Scientist: A phenylalanine stands out as the only aromatic residue at this site, where a helix runs beside the strands of an HMA domain-containing protein from Treponema. The binder is a nanobody, numbered sequentially along its chain.

The target sequence is: MEQKIYVAGMTGSEDEQKTAAAVSAVAGVKRCVVNFEKAQVFVDYDENTADIEKTIRDAISSCGFDVLG

The starting nanobody is: EVQLVESGGGLVQPGGSLRLSCAASGRTDGISAMGWYRQAPGKGRELVAGIFVSSGKTGYADSVKGRFTISRDNAKNTLYLQMNSLRPEDTAVYYCAFLTSTRIGGYHEYQAYWGQGTLVTVSS

The two are predicted to dock like this:
């Protein structure tokens, strides 16, 4: 399952990689696609994992970035 | 596809040291970041230390700063974690992870690869 997430606060490739690493560490996440300049994160995940959408959002927030929407 | 194999875990007394190794094989081009994670029983997986490939910049969890050192050998595709002054709270399964990226238009697609984990037990 794919979901688009808007993420504010990323200011370069290292912030992008930090976000991608944190998202990829969530159980059930298969891959992600990120563009820090557009504040966009696309995540492909296994929807059968309990609360995975909340866990992904929390992982991004823990990096110090703001999840929009 | 990247295959990762950890080694170096074991039982050690508080104050001791261990050195973890992570050997990568397979397709290793496009690696953007590498790191060590740990997971204690009943807890989530947490980042311990990481390296950004392009800049060489390293980062550490506050709980391990000054005690753990992450390093790599580019020629051997091997990632290391030197763990000194070990404490019981460092007890966990340690996982090595490589983050790859591929440019797709204006976006970067990221894929994480994980090792099987190596157990570190710190007990008096």

How does it sit?

Colleague: Its CDR3 pairs backbone to backbone with target strand residues C32 and V34 and reaches that phenylalanine, F42. CDR1, CDR2 and the framework meet the helix from E14 to A25. Every structure and binding effect here is computed, and none is measured.

Scientist: Each candidate is compared with the best design so far, the parent. What does Y107→T in CDR3 do?

Colleague: It is predicted to bind more weakly. Tyrosine lies against the target's V33, N35, Q40 and F42 and hydrogen-bonds to Q40, while the shorter threonine touches only N35. Hydrogen bonds from binder G106 and H108 also disappear, so the ring probably steadies the surrounding loop.

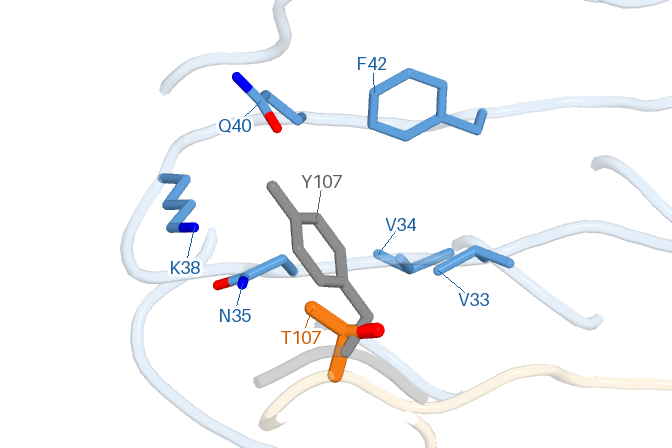
Y107→T near target V33, N35, Q40 and F42, with the old side chain gray, the new one orange and target residues blue. Here and below, any dashes link polar atoms that lie close in one sampled model; a bond that most other predictions lack is treated as absent in the text.

Scientist: And Y110→V, further along the loop?

Colleague: The modelled interaction gets much weaker, with no reliable placement of the binder. This tyrosine rests on the target's E16, Q17, A20 and V34, hydrogen-bonds to E16 and pairs its backbone with C32. Valine presumably cannot span that space between strand and helix.

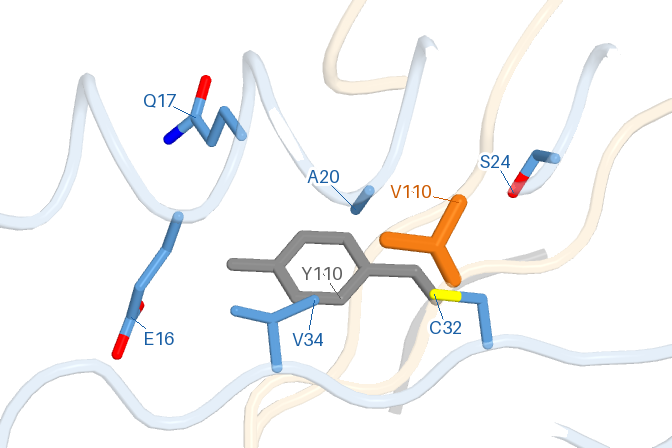
Y110→V with target E16, Q17, A20, C32 and V34.

Scientist: What about A33→S in CDR1?

Colleague: The predicted effect is neutral. Both side chains only graze target Q17, and the added hydroxyl finds no partner on the target.

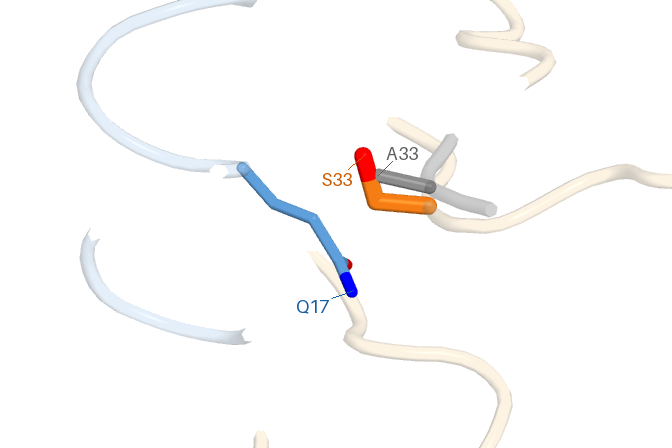
A33→S beside target Q17.

Scientist: How does Y107→H fare?

Colleague: It is expected to hurt. Histidine keeps target V33, reaches K38 and hydrogen-bonds to N35, but gives up Q40 and F42, and binder G106 loses its bond to N35. Like threonine, it seems too short to cover tyrosine's patch.

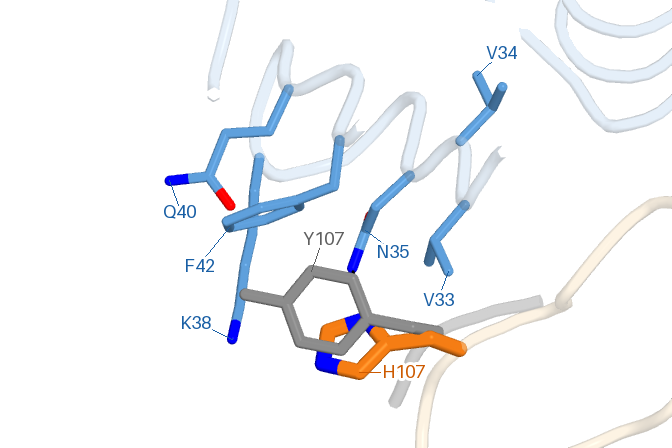
Y107→H with target V33, N35, K38, Q40 and F42.

Scientist: And T28→L in CDR1?

Colleague: Predicted binding hardly changes. Neither residue makes lasting contact with the target, so the extra hydrophobic surface has nothing there to cover.

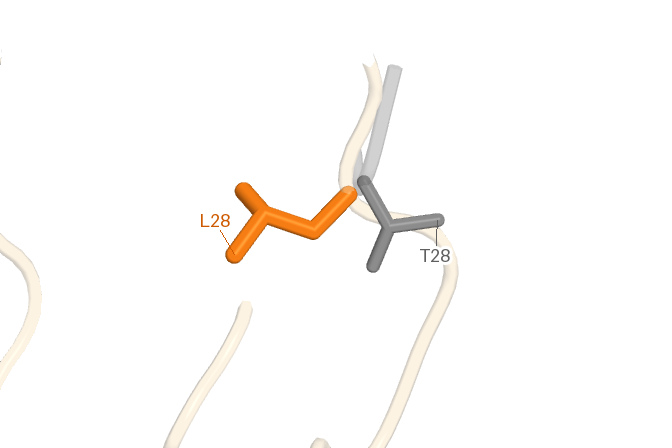
T28→L, with no target residue close enough to draw.

Scientist: What comes of G106→A in CDR3?

Colleague: This candidate is predicted to bind more tightly and becomes the parent. The backbone hydrogen bond to target N35 is the same before and after, so contacts don't explain the gain. Replacing flexible glycine may help hold the loop in its bound shape.

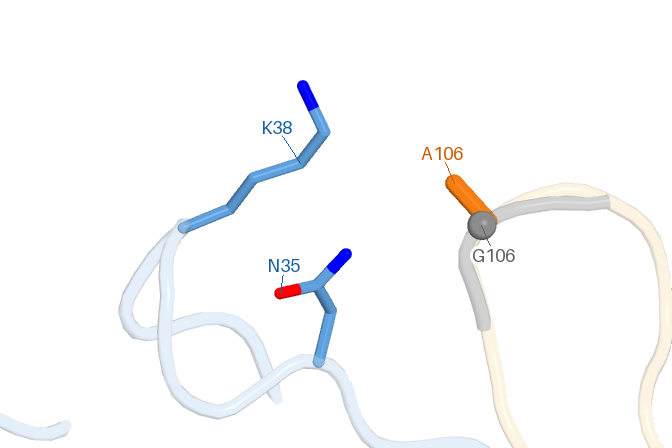
G106→A near target N35 and K38.

Scientist: With A106 in place, what does S55→T in CDR2 do?

Colleague: The predicted effect is negative. Serine hydrogen-bonds to target E14, whereas threonine only brushes it. Both have a hydroxyl, but threonine's extra methyl may turn it away from the carboxylate.

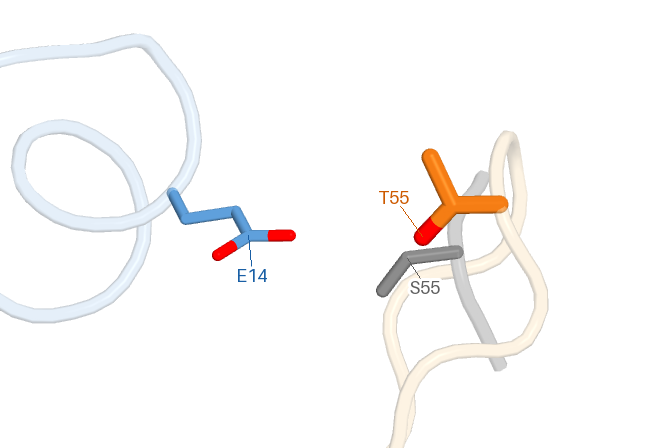
S55→T beside target E14.

Scientist: And F52→L in the same loop?

Colleague: The modelled interaction gets weaker. Phenylalanine covers target E14 and Q17, and leucine keeps only E14. Binder L99 also leaves Q17, although Y110 gains packing against target C32. A flat ring probably covers the carbon portions of those polar side chains better than a branched chain does.

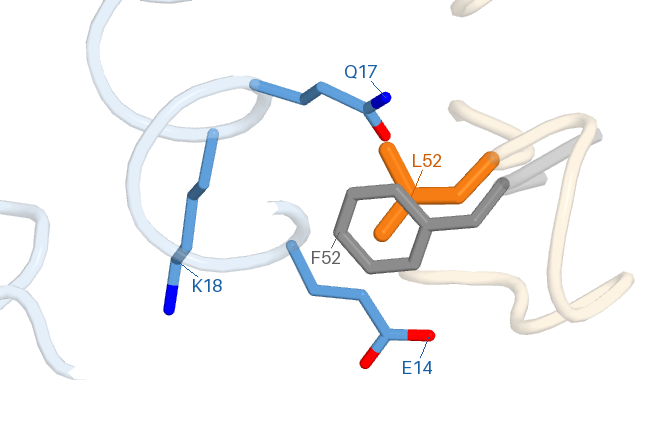
F52→L with target E14, Q17 and K18.

Scientist: What happens with Q111→W in CDR3?

Colleague: It is expected neither to help nor to hurt. Glutamine's hydrogen bond to the backbone of target K30 gives way to a ring lying against R31, and binder Y110 adds packing on C32. The exchange seems to be roughly even.

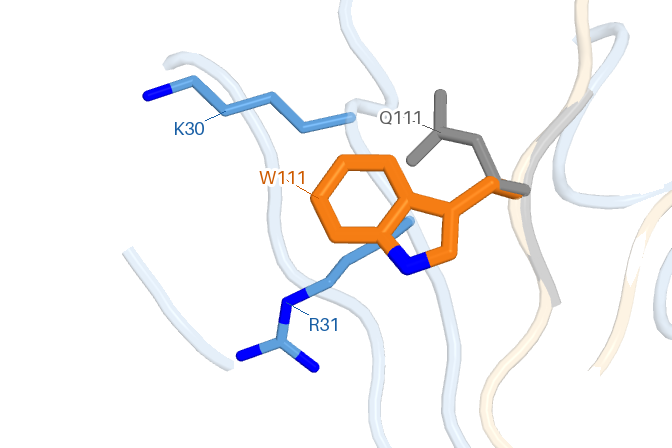
Q111→W near target K30 and R31.

Scientist: How about F52→H?

Colleague: It is predicted to bind far more weakly. No dependable complex emerges, so there are no new contacts to compare. Histidine is smaller and more polar than phenylalanine, which suggests that aromatic character alone is not enough over target E14 and Q17.

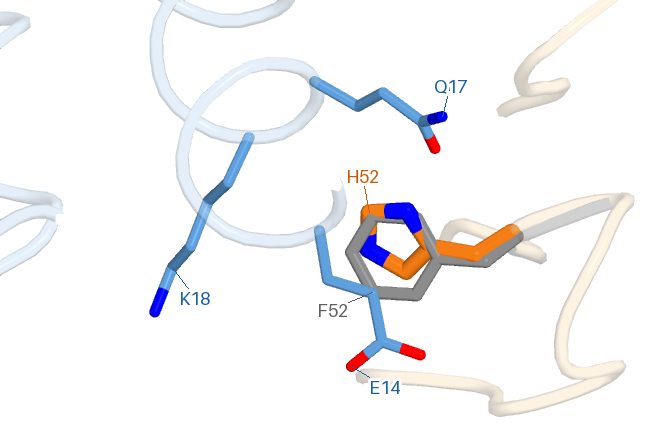
F52→H with target E14, Q17 and K18.

Scientist: And A106→N?

Colleague: The modelled interaction stays about the same, so alanine remains. Asparagine makes the same backbone bond to target N35 and adds nothing else. That fits the idea that replacing glycine matters more than which of these side chains replaces it.

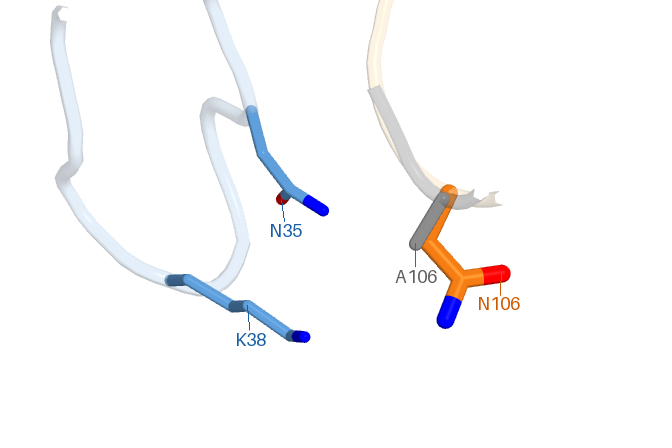
A106→N near target N35 and K38.

Scientist: What does Y110→I give?

Colleague: The predicted effect is strongly negative, and the binder's position becomes uncertain. Isoleucine is larger than valine, but it too lacks the ring that rests on the target helix and the hydroxyl that reaches E16. Hydrophobicity alone appears insufficient.

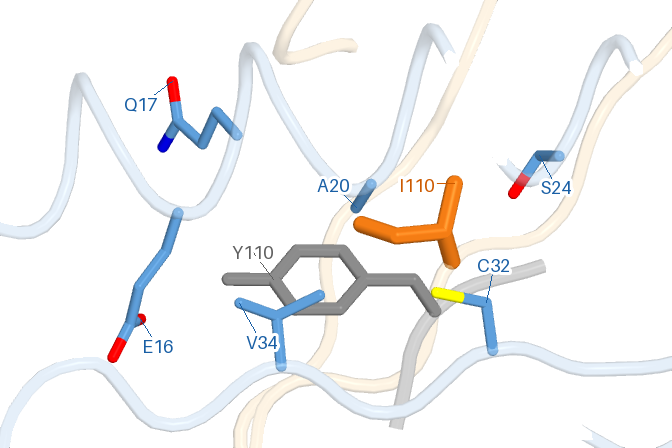
Y110→I with target E16, Q17, A20, C32 and V34.

Scientist: And A112→R, also in CDR3?

Colleague: That is expected to hurt a great deal. Alanine just skims target S24, while arginine presses against A21 and S24 and hydrogen-bonds to the A21 backbone. Binder F52 gains target K18, but L99 loses Q17 and E109 loses its packing on R31. A long, charged side chain on this mostly nonpolar patch may cost more than its contacts return.

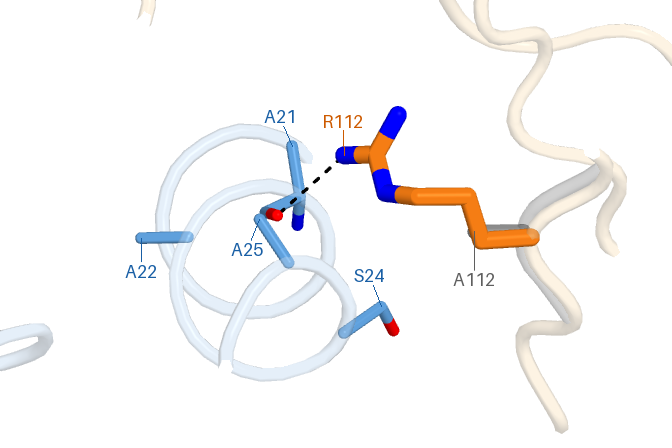
A112→R with target A21, S24 and A25.

Scientist: What about Y110→S?

Colleague: Predicted binding is much weaker, with no trustworthy binding arrangement. Serine has a hydroxyl, but probably holds it too near the backbone to reach target E16, and it offers little to lay against Q17, A20 or V34.

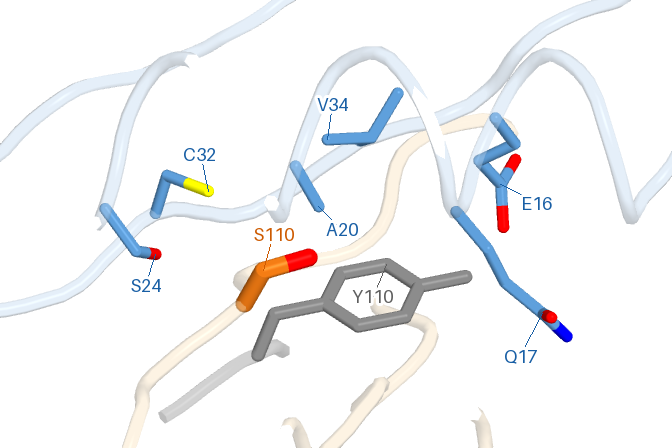
Y110→S laid onto the parent's pose, with target E16, Q17, A20, C32 and V34.

Scientist: How does F52→G come out?

Colleague: The modelled interaction weakens sharply, and the binder has no convincing position. Removing the side chain presumably leaves target E14 and Q17 uncovered, and may also loosen CDR2.

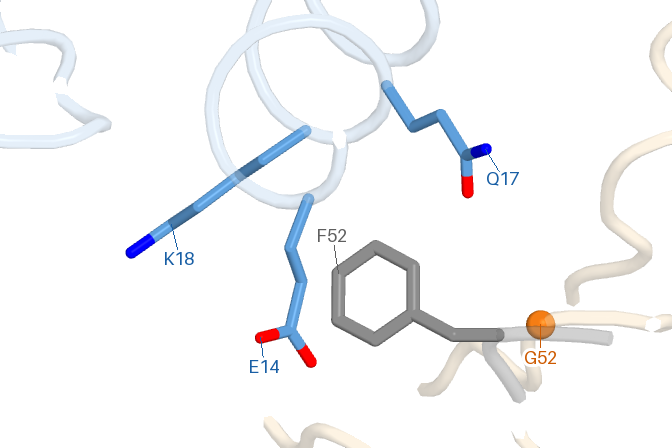
F52→G with target E14, Q17 and K18.

Scientist: And Q111→I?

Colleague: The predicted effect is positive, and this candidate becomes the parent, carrying A106 and I111. Isoleucine loses the hydrogen bond to target K30 and only grazes K30 and R31. Binder Y110 gains packing on C32, as it does with tryptophan at 111, and L99 loses Q17, so contacts give no clear reason. Isoleucine favors extended backbones and might support the neighboring strand pairing.

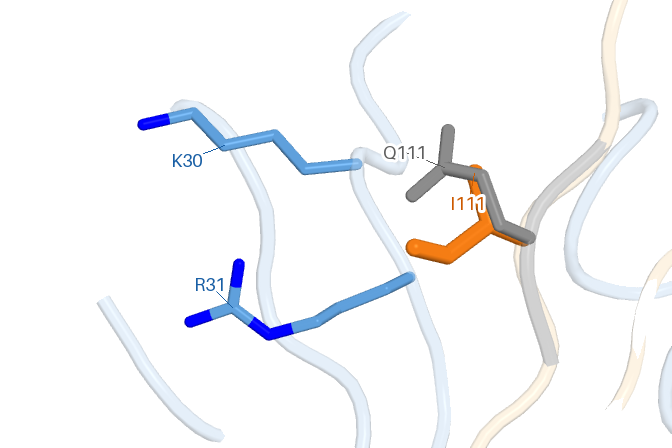
Q111→I near target K30 and R31.

Scientist: On that parent, what does F52→R do?

Colleague: It is predicted to bind much more weakly, and no credible complex forms in the model. Arginine could in principle pair with target E14, but K18 is nearby too, and a flexible, charged chain seems a poor substitute for the nonpolar ring.

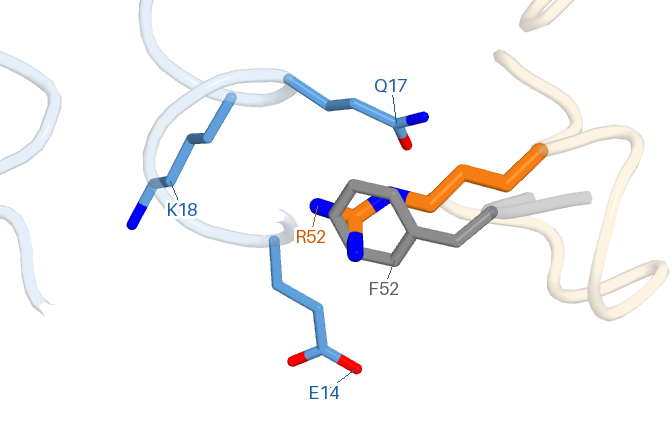
F52→R with target E14, Q17 and K18.

Scientist: And F52→P?

Colleague: The predicted effect is negative and large. Proline loses target E14 and scarcely reaches Q17, which binder S32 also stops packing against. It is nonpolar but short, and its constrained backbone may distort CDR2.

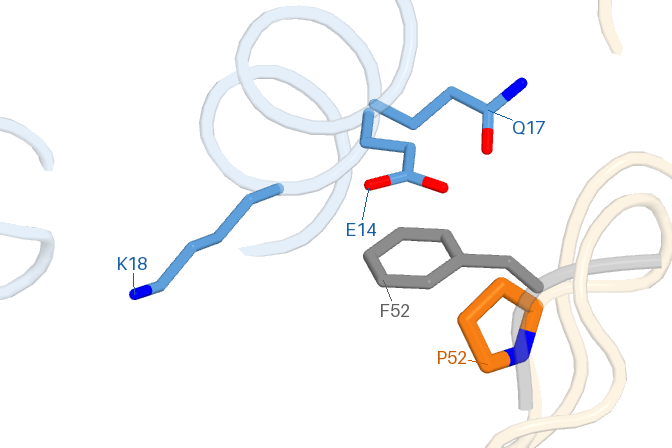
F52→P with target E14, Q17 and K18.

Scientist: What happens with A112→L?

Colleague: The modelled interaction gets stronger, and the mutation is kept. Leucine settles against target S24 and A25, where alanine only skims S24. Binder L99 regains Q17, while Y110 gives up its added packing on C32. Compared with arginine, leucine suggests that this stretch of small helix residues accepts extra bulk when it is compact and nonpolar.

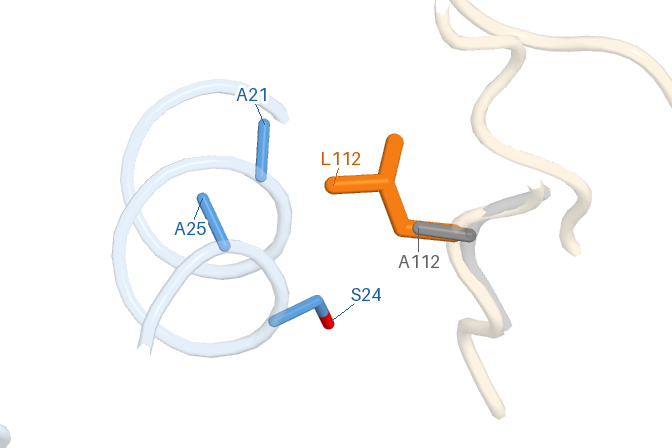
A112→L with target A21, S24 and A25.

Scientist: Which design is best overall?

Colleague: The one combining G106→A, Q111→I and A112→L. It is predicted to bind far more tightly than the start, and its interface is modelled with confidence.

Its sequence is: EVQLVESGGGLVQPGGSLRLSCAASGRTDGISAMGWYRQAPGKGRELVAGIFVSSGKTGYADSVKGRFTISRDNAKNTLYLQMNSLRPEDTAVYYCAFLTSTRIGAYHEYILYWGQGTLVTVSS

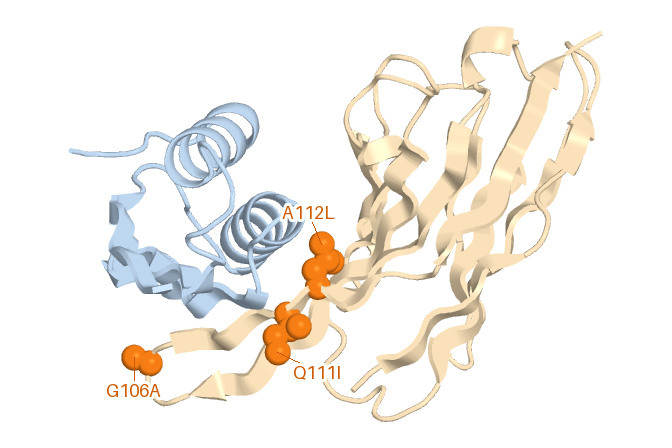
The final complex, with the target pale blue, the binder pale orange and the side chains changed from the start as orange spheres.

Scientist: So what does this target want from a binder?

Colleague: The predictions favor large aromatic side chains at the main contacts. Binder Y110 spans the target's helix and strand and bonds to E16, F52 covers E14 and Q17, and Y107 reaches Q40 and F42. Every replacement tried at these positions is expected to hurt, most severely at 110 and 52. Serine is also favored over threonine at 55, where it bonds to target E14.

The best model retains backbone pairing from binder H108 and Y110 to target V34 and C32, a salt bridge from E109 to R31, and framework Y37 and W114 against A25, though these are not tested separately. Around that core, the predictions favor alanine or asparagine over glycine at 106, isoleucine at 111, and leucine at 112 against target S24 and A25. They argue against arginine at 112 and against smaller, aliphatic or charged substitutes for the aromatics, and show no gain from the mutations tried at the peripheral positions 28 and 33.